# Reading Mutations at a Minibinder Interface

The target is a protein containing a calcium/calmodulin-dependent protein kinase II association domain. Its site combines a helix, neighbouring strands and loops into a hydrophobic patch with a polar rim.

Target sequence: MKLKSTALALFFVLSTPLAQALEATPYVYRTVAEQPQNLQDREIAGLFDRWNSALQTGNPQAVVSLYAANAVLQPTVSNQVRSTHAQIQDYFEHFMASRPVGQINYREIRHLGPDAAMDSGVYTFTLTAADGKKQQVQARYTFLYERLGGQWKILNHHSSAMPQVQPQLQASH

Starting minibinder, 67 residues: QEPVLTFAQQLLAVLAAQKLEERKKRDDLPEDDLIDLLLDDVREEYGQFFDFTEEDFDRARRDMKAR

Co-folded model of the target and the binder:
Amino acid sequence: MKLKSTALALFFVLSTPLAQALEATPYVYRTVAEQPQNLQDREIAGLFDRWNSALQTGNPQAVVSLYAANAVLQPTVSNQVRSTHAQIQDYFEHFMASRPVGQINYREIRHLGPDAAMDSGVYTFTLTAADGKKQQVQARYTFLYERLGGQWKILNHHSSAMPQVQPQLQASH
Amino acid sequence: QEPVLTFAQQLLAVLAAQKLEERKKRDDLPEDDLIDLLLDDVREEYGQFFDFTEEDFDRARRDMKAR
């Protein structure tokens, strides 16, 4: 990693410390995001946890039930936008063959009103092969949530590959 | 150093490894021949749900045969 204050390596710029509040965003996200401290953000962060738990059940209907009836999914490994529950189910049914487990590395939550919120950032999936070997893949995500009838549902989910090939998240050897 | 793989390439590798284990149980062929067959299996089963490129398949073939 560059010095956190690469900016300190740019003493001219970072030597006006604290005027340079920007930290460089990592090229590779290796840490787990901390749980949000305020209750409103924790509620929205928990929606990912429910989605991630549903993903691990091996039951694609459990995942799809978290999506609004009119939800749109823009998945990482498909050119096709999924705009019906059947299309969303087909994607996750096959994605689940890799036994994915997700973790949030970086997260920004925005509240759009009492019944709408957006969770955007970077997540990593650990995928498991039949021989038990694990691989890690990272993507940028957006979940747009809407609460209707007291229930939070995913209205839009976008997952996009990192534009540069990532230095390794793989287990060594 | 380890090769750096895209999301799609890592997903393909996991799915291919699963198919290799299935093929080893069914077919008494050299592993290199099984690798060629299993990549067709992956294309047939997953190709309408994921968009892997021919480069992704070519890389998977090379990586699996290099073991």
């Amino acid at each position: 990693m560059k010095l956190k204050s690469t900016a300190l390596a740019l003493f001219f710029v970072l030597s006006t410390p604290l005027a340079q509040a920007l930290e460089a965003t990592p090229y590779v996200y290796r840490t787990v995001a901390e749980q949000p401290q305020n209750l409103q953000d924790r509620e929205i962060a928990g929606l990912f946890d429910r989605w991630n738990s549903a993903l691990q059940t091996g039951n694609p209907q459990a995942v799809v039930s978290l999506y609004a009836a009119n939800a749109v999914l823009q998945p990482t490994v498909s050119n096709q936008v999924r705009s019906t529950h059947a299309q969303i189910q087909d994607y996750f049914e096959h994605f689940m063959a890799s036994r994915p487990v997700g973790q949030i590395n970086y997260r920004e939550i925005r509240h759009l009103g009492p019944d709408a919120a957006m969770d955007s950032g970077v997540y990593t999936f650990t995928l498991t092969a039949a021989d038990g070997k694990k691989q890690q893949v990272q993507a940028r995500y957006t979940f747009l949530y809407e609460r209707l009838g007291g229930q939070w549902k995913i209205l839009n989910h976008h997952s996009s590959a990192m534009p540069q090939v990532q230095p390794q998240l793989q287990a060594s050897h | 150093q380890e090769p750096v793989l895209t999301f799609a390439q890592q997903l393909l590798a996991v799915l291919a490894a699963q198919k290799l284990e299935e093929r080893k149980k069914r077919d008494d062929l050299p592993e290199d021949d099984l690798i060629d067959l299993l990549l067709d299996d992956v294309r047939e089963e997953y190709g309408q749900f994921f968009d892997f490129t021919e480069e992704d398949f070519d890389r998977a073939r090379r990586d699996m045969k290099a073991r």

At the start, the binder's first helix sets Phe7, Leu11 and Val14 against a surface that includes target Val77, Phe95 and Leu127. Binder Tyr46, Phe49 and Phe50 gather around target His94.

All structures and outcomes here are computed predictions, with no experiment behind them. Each candidate is made from, and compared with, the current lead, meaning the best design so far.

## Candidate 1

Problem: Is Val4 to Ile with Tyr46 to Ser a predicted gain, loss or neutral change for binding?

Solution: A predicted loss. In the lead, loop residue Val4 touches target Val165 and Pro167, while Tyr46, on the second helix, covers target His94 and Ala97. The candidate has no reliable pose. Serine may leave that patch uncovered, but neither mutation is isolated.

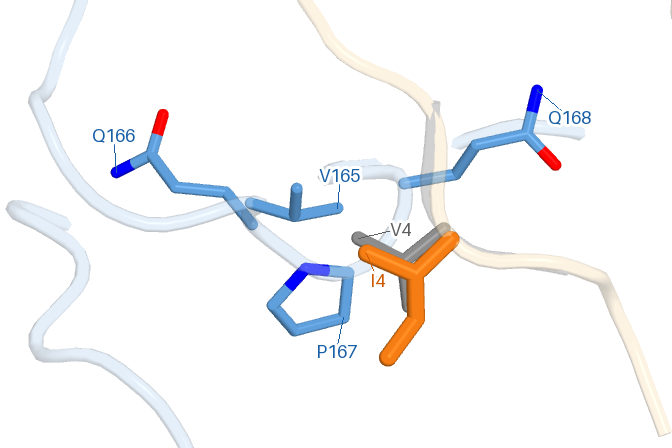
Val4 to Ile near target Val165 and Pro167, with the old side chain gray, the new one orange and target residues blue. Throughout, dashed lines are the polar contacts of just the one model drawn; the description keeps to bonds found in a majority of the models.

## Candidate 2

Problem: In short, what is the expected effect of Gln18 to Met with Phe50 to Asp?

Solution: They are expected to diminish binding greatly. Gln18, on the first helix, hydrogen-bonds to the target backbone at Ala97 and Thr128. Loop residue Phe50 nestles among target Val77, Tyr91, His94 and Phe95. No dependable complex emerges, plausibly because methionine lacks the amide and aspartate brings charge into a hydrophobic pocket.

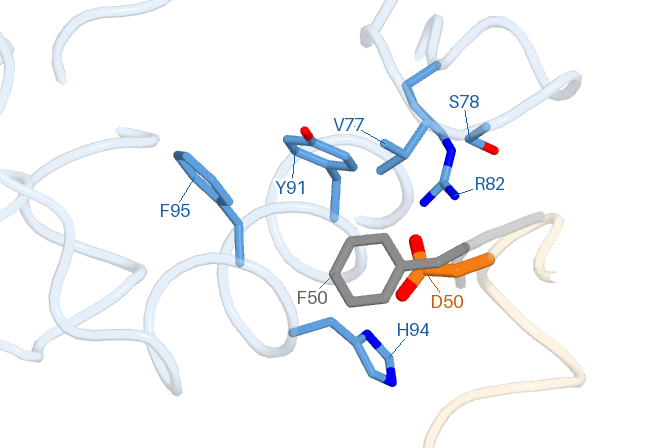
Phe50 to Asp among target Val77, Tyr91, His94 and Phe95.

## Candidate 3

Problem: Does Val4 to Thr rate as positive, negative or null for predicted affinity?

Solution: Null, most likely, so the lead stays. Threonine keeps target Val165 but loses Pro167, and binder Gln18 loses its bond to target Thr128. Threonine is shaped like valine, and this loop position appears to tolerate its hydroxyl.

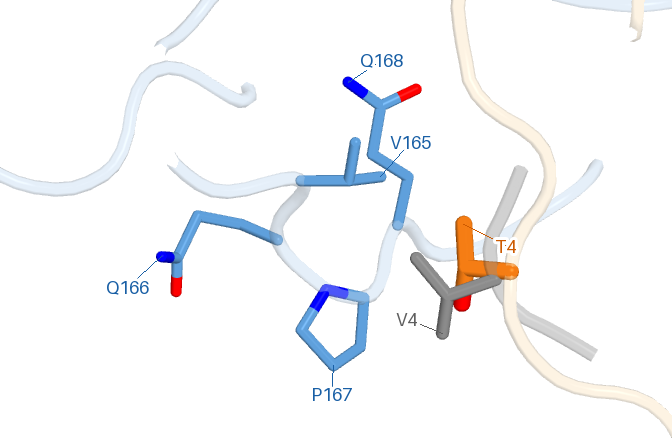
Val4 to Thr beside target Val165 and Pro167.

## Candidate 4

Problem: Is the modelled interaction likely to be reinforced by Phe7 to Tyr with Leu11 to Asp?

Solution: No, it is likely undermined severely. Phe7 fits among target Thr76, Val77, Phe95, Phe125 and Val137 through Ala139, while Leu11 shares Val77 and Phe95. The candidate cannot be placed reliably. Burying a hydroxyl and a charge is probably costly, though their separate effects are unknown.

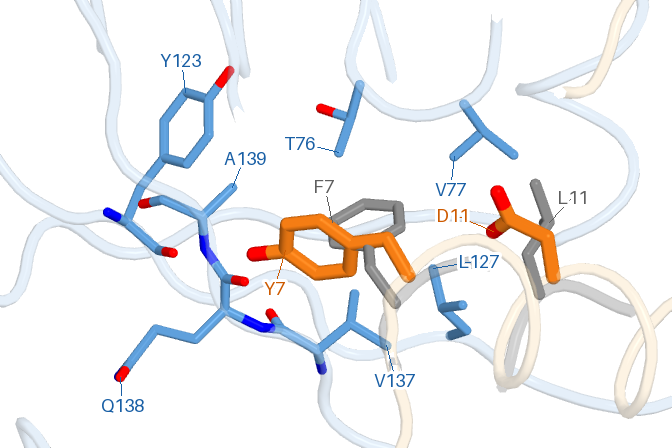
Phe7 to Tyr and Leu11 to Asp, laid onto the earlier pose, near target Val77, Leu127 and Val137.

## Candidate 5

Problem: If built, would Leu11 to Phe with Val14 to Tyr be expected to outbind the current lead?

Solution: Probably not; it would fall far short. Leu11 meets target Val77 and Phe95, and Val14 sits among target Ser98, Leu127, Ala129 and Gln135. Two added rings may overcrowd this helix face, although there is no trustworthy pose to confirm it.

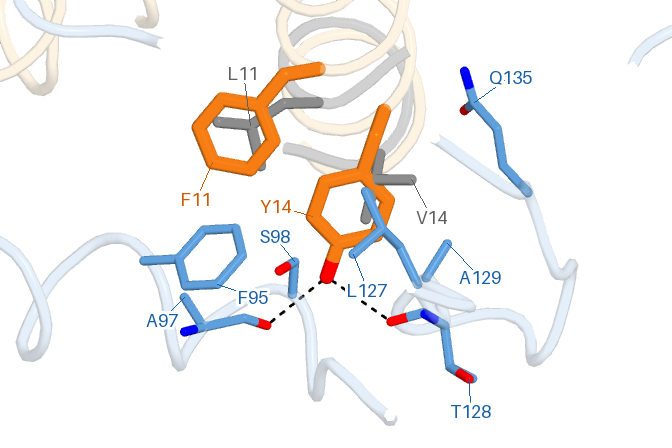
Leu11 to Phe and Val14 to Tyr near target Phe95, Ser98 and Leu127.

## Candidate 6

Problem: Is Phe49 to Tyr with Phe52 to Ala predicted to strengthen or weaken binding?

Solution: It is predicted to weaken it. Phe49, ending the second helix, rests against target Asp90 and His94, and loop residue Phe52 covers target Val77. The new arrangement is uncertain, so either the added hydroxyl or the missing ring could be responsible on this evidence.

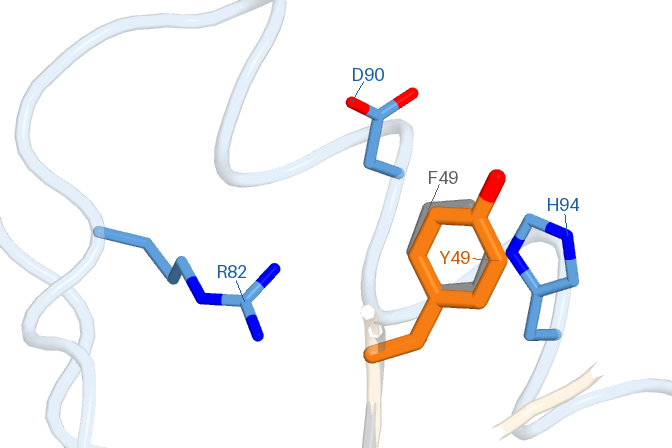
Phe49 to Tyr beside target Arg82, Asp90 and His94.

## Candidate 7

Problem: Which label fits the predicted binding of Leu11 to Arg with Phe49 to Asn: gain, loss or neutral?

Solution: Loss, and a large one. No convincing pose is found. Arginine would bring a long, charged chain to hydrophobic target Val77 and Phe95, while asparagine removes the ring lying against target His94. Both could contribute.

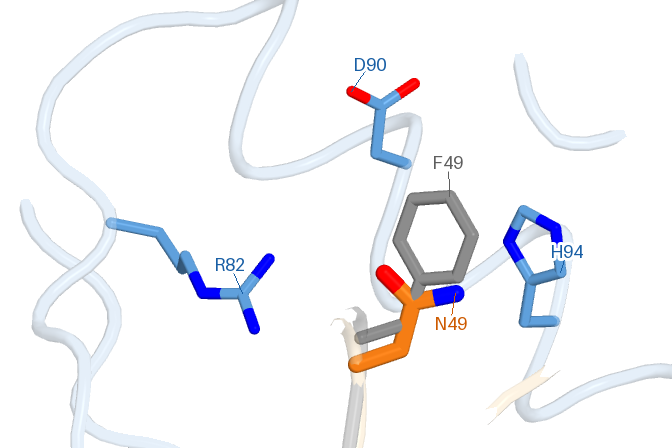
Phe49 to Asn, laid onto the earlier pose, with target Arg82, Asp90 and His94.

## Candidate 8

Problem: Briefly, how are Glu21 to Arg and Phe49 to Tyr together expected to affect binding?

Solution: They are expected to diminish it sharply. Glu21, on the first helix, touches target Ala130, and Phe49 meets target Asp90 and His94. Arginine reverses a charge and adds length, but with no reliable pose, the contacts do not explain so large a drop.

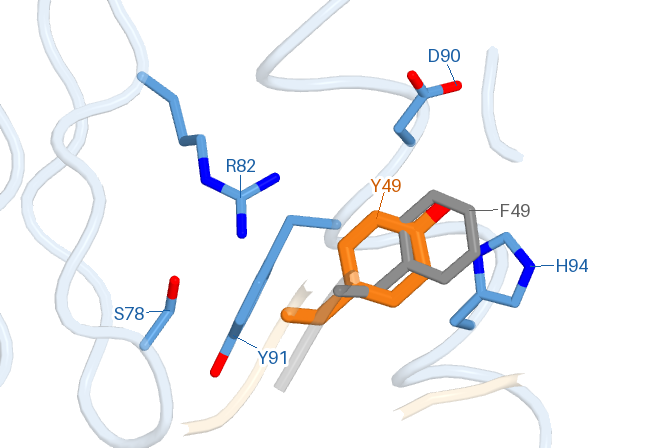
Phe49 to Tyr, laid onto the earlier pose, near target Arg82, Asp90 and His94.

## Candidate 9

Problem: Is Leu11 to Val positive, negative or null for computed affinity?

Solution: Negative, most likely. The binder's placement becomes uncertain. Valine is still hydrophobic, but it is shorter and less suited to a helix, so it may fail to reach target Val77 and Phe95 as leucine does.

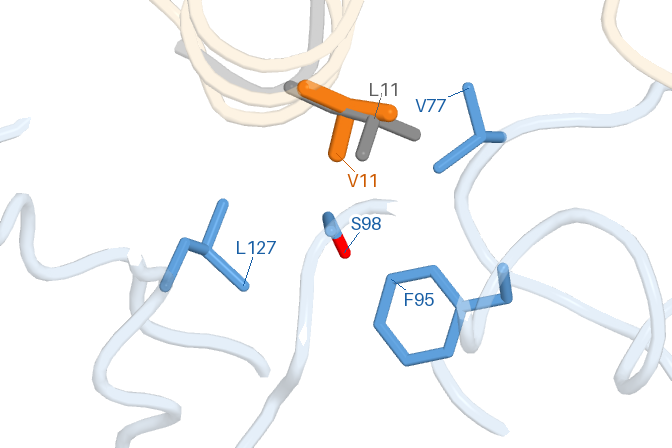
Leu11 to Val near target Val77, Phe95 and Leu127.

## Candidate 10

Problem: Is Phe49 to Tyr likely to reinforce the predicted interaction?

Solution: Yes, it is likely reinforced, and this becomes the current lead. Tyr49 keeps the backbone hydrogen bond to target Arg82 and the contacts with Asp90 and His94, while binder Gln18 loses its bond to target Thr128. The contacts do not explain the gain, though a hydroxyl may suit this polar rim. The losses in candidates 6 and 8 now point toward Phe52 to Ala and Glu21 to Arg, at least alongside Tyr49.

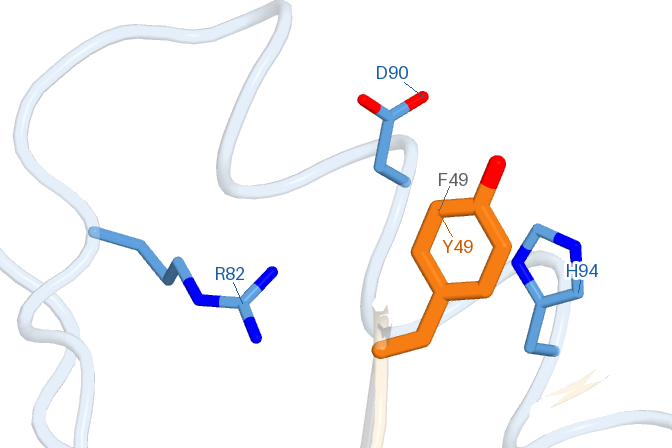
Phe49 to Tyr with target Arg82, Asp90 and His94.

## Candidate 11

Problem: Assuming Leu11 to Pro were built, would it be predicted to beat the current lead at binding?

Solution: Probably not; it would trail badly. The lead's Leu11 touches target Val77, Phe95 and Leu127, whereas the candidate yields no credible complex. Proline lacks both leucine's reach and a backbone amide hydrogen, so it probably disrupts packing and helix alike.

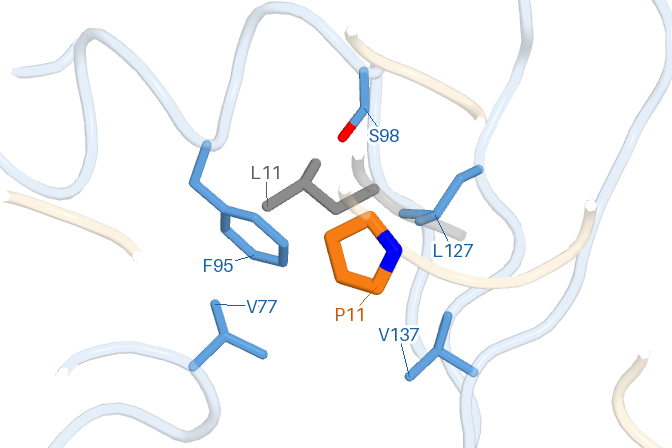
Leu11 to Pro near target Val77, Phe95 and Leu127.

## Candidate 12

Problem: Is Val4 to Pro with Gln18 to Asn predicted to strengthen or weaken binding?

Solution: It is predicted to strengthen it greatly, and both mutations carry forward. Pro4 keeps the contact with target Val165 and may stiffen its loop. Where the lead's Gln18 only grazes target Ala97 and Ala130, the shorter Asn18 hydrogen-bonds to the backbone of both. Elsewhere, binder Gln10 gains a bond to the backbone of target Gln136, Glu21 approaches the like-charged target Asp131, and Phe7 loses target Phe95. Neither mutation can claim the credit alone.

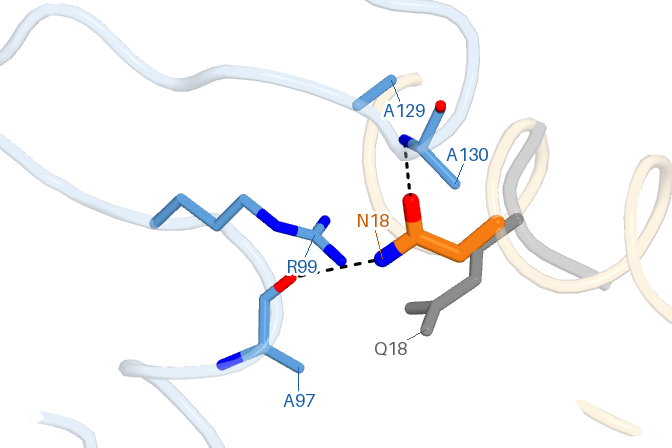
Gln18 to Asn beside target Ala97 and Ala130.

## Candidate 13

Problem: For predicted binding, is Val14 to Leu with Arg67 to Val a gain, a loss or neutral?

Solution: A loss. Leu14 trades target Gln135 for Thr128, while binder Gln10, Leu11 and Leu15 each lose a contact, suggesting that extra bulk shifts the helix. At the binder's tail, Val67 removes a like-charge pairing with target Lys133 but makes no lasting contact.

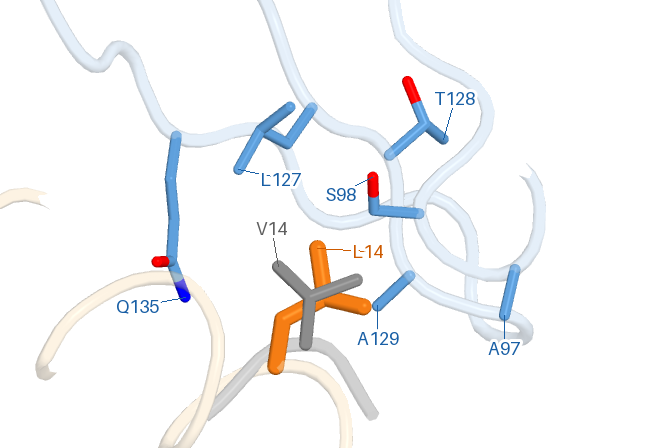
Val14 to Leu among target Ser98, Leu127, Thr128 and Gln135.

## Candidate 14

Problem: What effect on binding is expected from Tyr49 to Lys with Phe50 to Ser?

Solution: They are expected to diminish it greatly. Lys49 forms a salt bridge with target Asp90 but gives up His94 and the bond to Arg82. Ser50 has no steady hold on the pocket that phenylalanine fills. The new charge pair apparently cannot replace the aromatic packing.

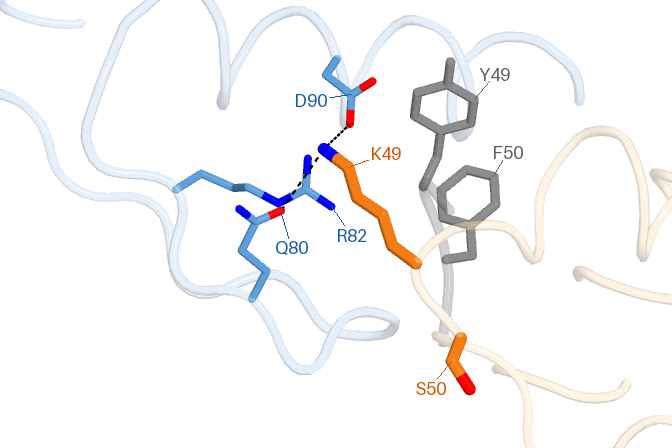
Tyr49 to Lys and Phe50 to Ser, with the old binder laid onto the new pose, near target Gln80, Arg82 and Asp90.

## Candidate 15

Problem: How does Val14 to Phe with Glu21 to Ala rate for predicted affinity: positive, negative or null?

Solution: Strongly negative, most likely. Alanine removes a negative charge near target Asp131, but may also sacrifice packing there and at Ala130. Phenylalanine probably crowds valine's niche beside target Leu127. Without a dependable pose, both readings are tentative.

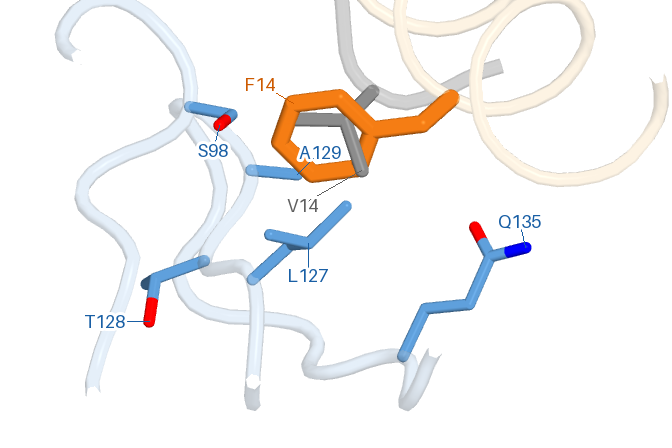
Val14 to Phe among target Ser98, Leu127, Ala129 and Gln135.

## Candidate 16

Problem: Is the computed interaction likely to be reinforced by Gln10 to Ala with Leu38 to Ala?

Solution: Yes, it is likely reinforced, and both mutations join the current lead. Ala10 keeps target Gln135 but gives up Val137 and the hydrogen bond to Gln136, while binder Phe7 regains target Phe95. Position 38, on the second helix, has no stable target contact before or after. Ala10 may steady the first helix or let it settle better, but an indirect effect of Ala38 is also possible.

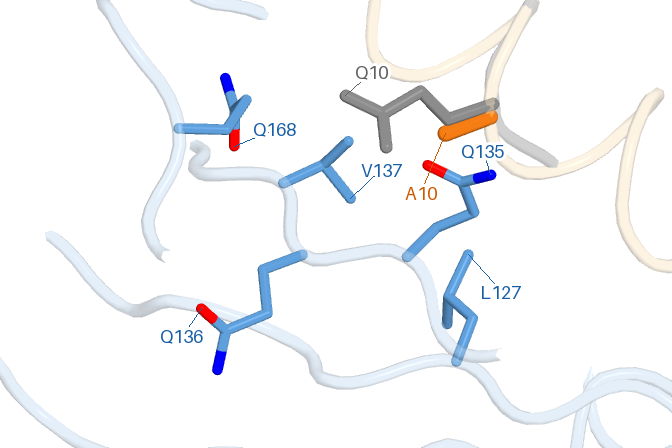
Gln10 to Ala beside target Gln135, Gln136 and Val137.

## Candidate 17

Problem: If made, would Phe7 to Tyr with Val14 to Arg be expected to bind better than the current lead?

Solution: Probably not; it would fall far short. Tyr7 stays in its pocket but loses target Phe95. Arg14 gains a salt bridge to target Asp131 and a bond to the backbone of Lys133, but loses Ser98. The cost of placing polar groups on this hydrophobic face may outweigh the new bonds.

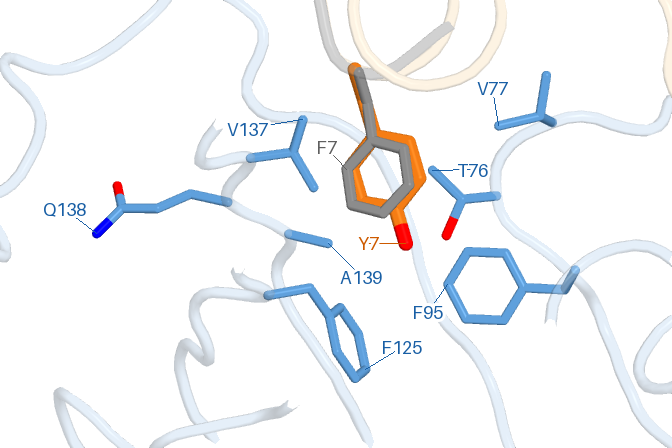
Phe7 to Tyr among target Val77, Phe95, Phe125 and Val137.

## Candidate 18

Problem: Is Tyr46 to Asn with Phe50 to Asp predicted to strengthen or weaken binding?

Solution: It is predicted to weaken it. Asn46 keeps target His94 but loses Ala97. Asp50 leaves the aromatic pocket, and its backbone bonds to target Asn79 instead. Binder Tyr49 and Asp51 lose their backbone bonds to target Arg82 and Val77, respectively, suggesting that the whole segment shifts.

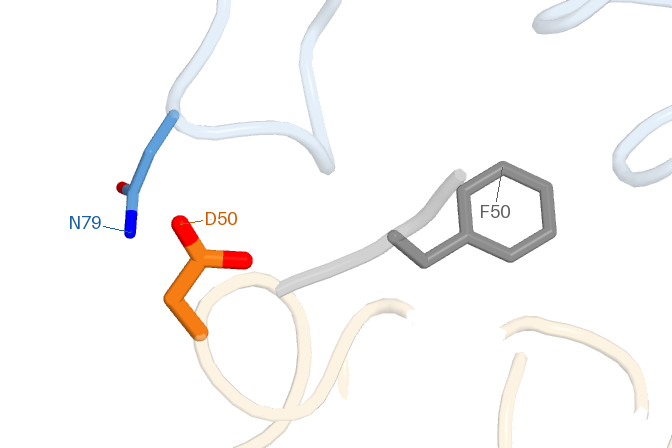
Phe50 to Asp, with the old binder laid onto the new pose, beside target Asn79.

## Candidate 19

Problem: Is Phe50 to Trp a gain, a loss or neutral for modelled binding?

Solution: A loss. Tryptophan keeps phenylalanine's partners and adds a hydrogen bond to target Tyr91. However, binder Phe7, Leu11 and Asp51 lose packing against target Phe95, Val77 and Ser78, respectively. The larger ring seems to fit at its neighbours' expense.

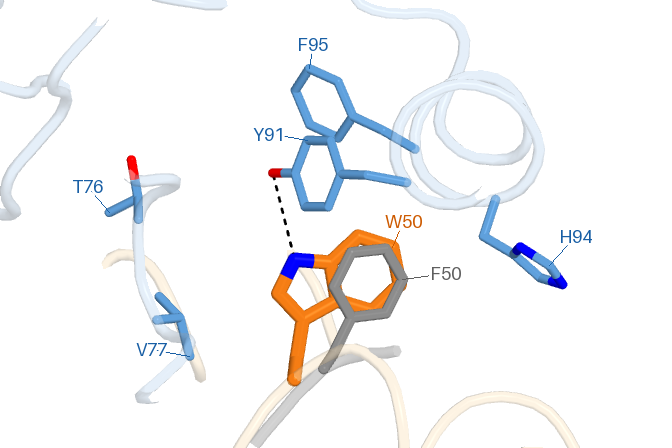
Phe50 to Trp among target Val77, Tyr91, His94 and Phe95.

## What the target wants from a binder

The best design is candidate 16, predicted to bind far better than the start. It carries Val4 to Pro, Gln10 to Ala, Gln18 to Asn, Leu38 to Ala and Phe49 to Tyr.

Final sequence: QEPPLTFAQALLAVLAANKLEERKKRDDLPEDDLIDLALDDVREEYGQYFDFTEEDFDRARRDMKAR

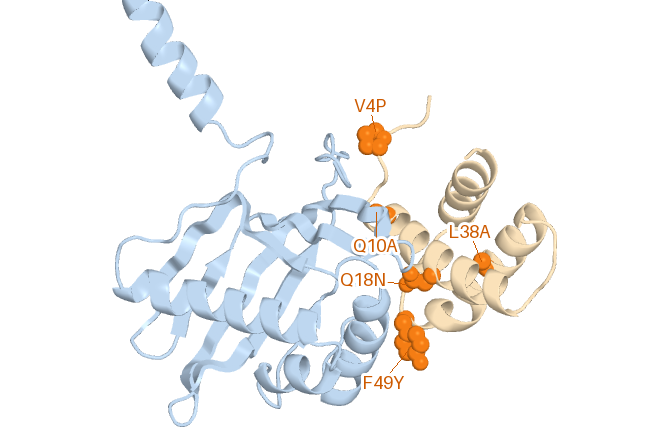
The final complex, with the target pale blue, the binder pale orange and side chains that differ from the start as orange spheres.

The predictions favor a closely fitted hydrophobic core. Binder Phe7, Leu11 and Phe50 surround target Val77 and Phe95, with compact Val14 beside target Leu127. Single mutations support leucine over valine or proline at 11, and phenylalanine over tryptophan at 50. The case for Phe7 and Val14 rests on paired mutations, although every larger residue tried at 14 accompanies a loss.

At the rim, they favor aromatic Tyr46 and Tyr49 against target His94, with Phe52 over target Val77 and Asp51 bonding to the same target loop. Pro4 with backbone-binding Asn18 is favored as a pair, as is Ala10 with Ala38.

They disfavor charge or extra bulk in the core, proline at 11, removal of the interface rings and probably arginine at 21. In these candidates, an added salt bridge or hydrogen bond does not rescue predicted binding when the core loses its fit.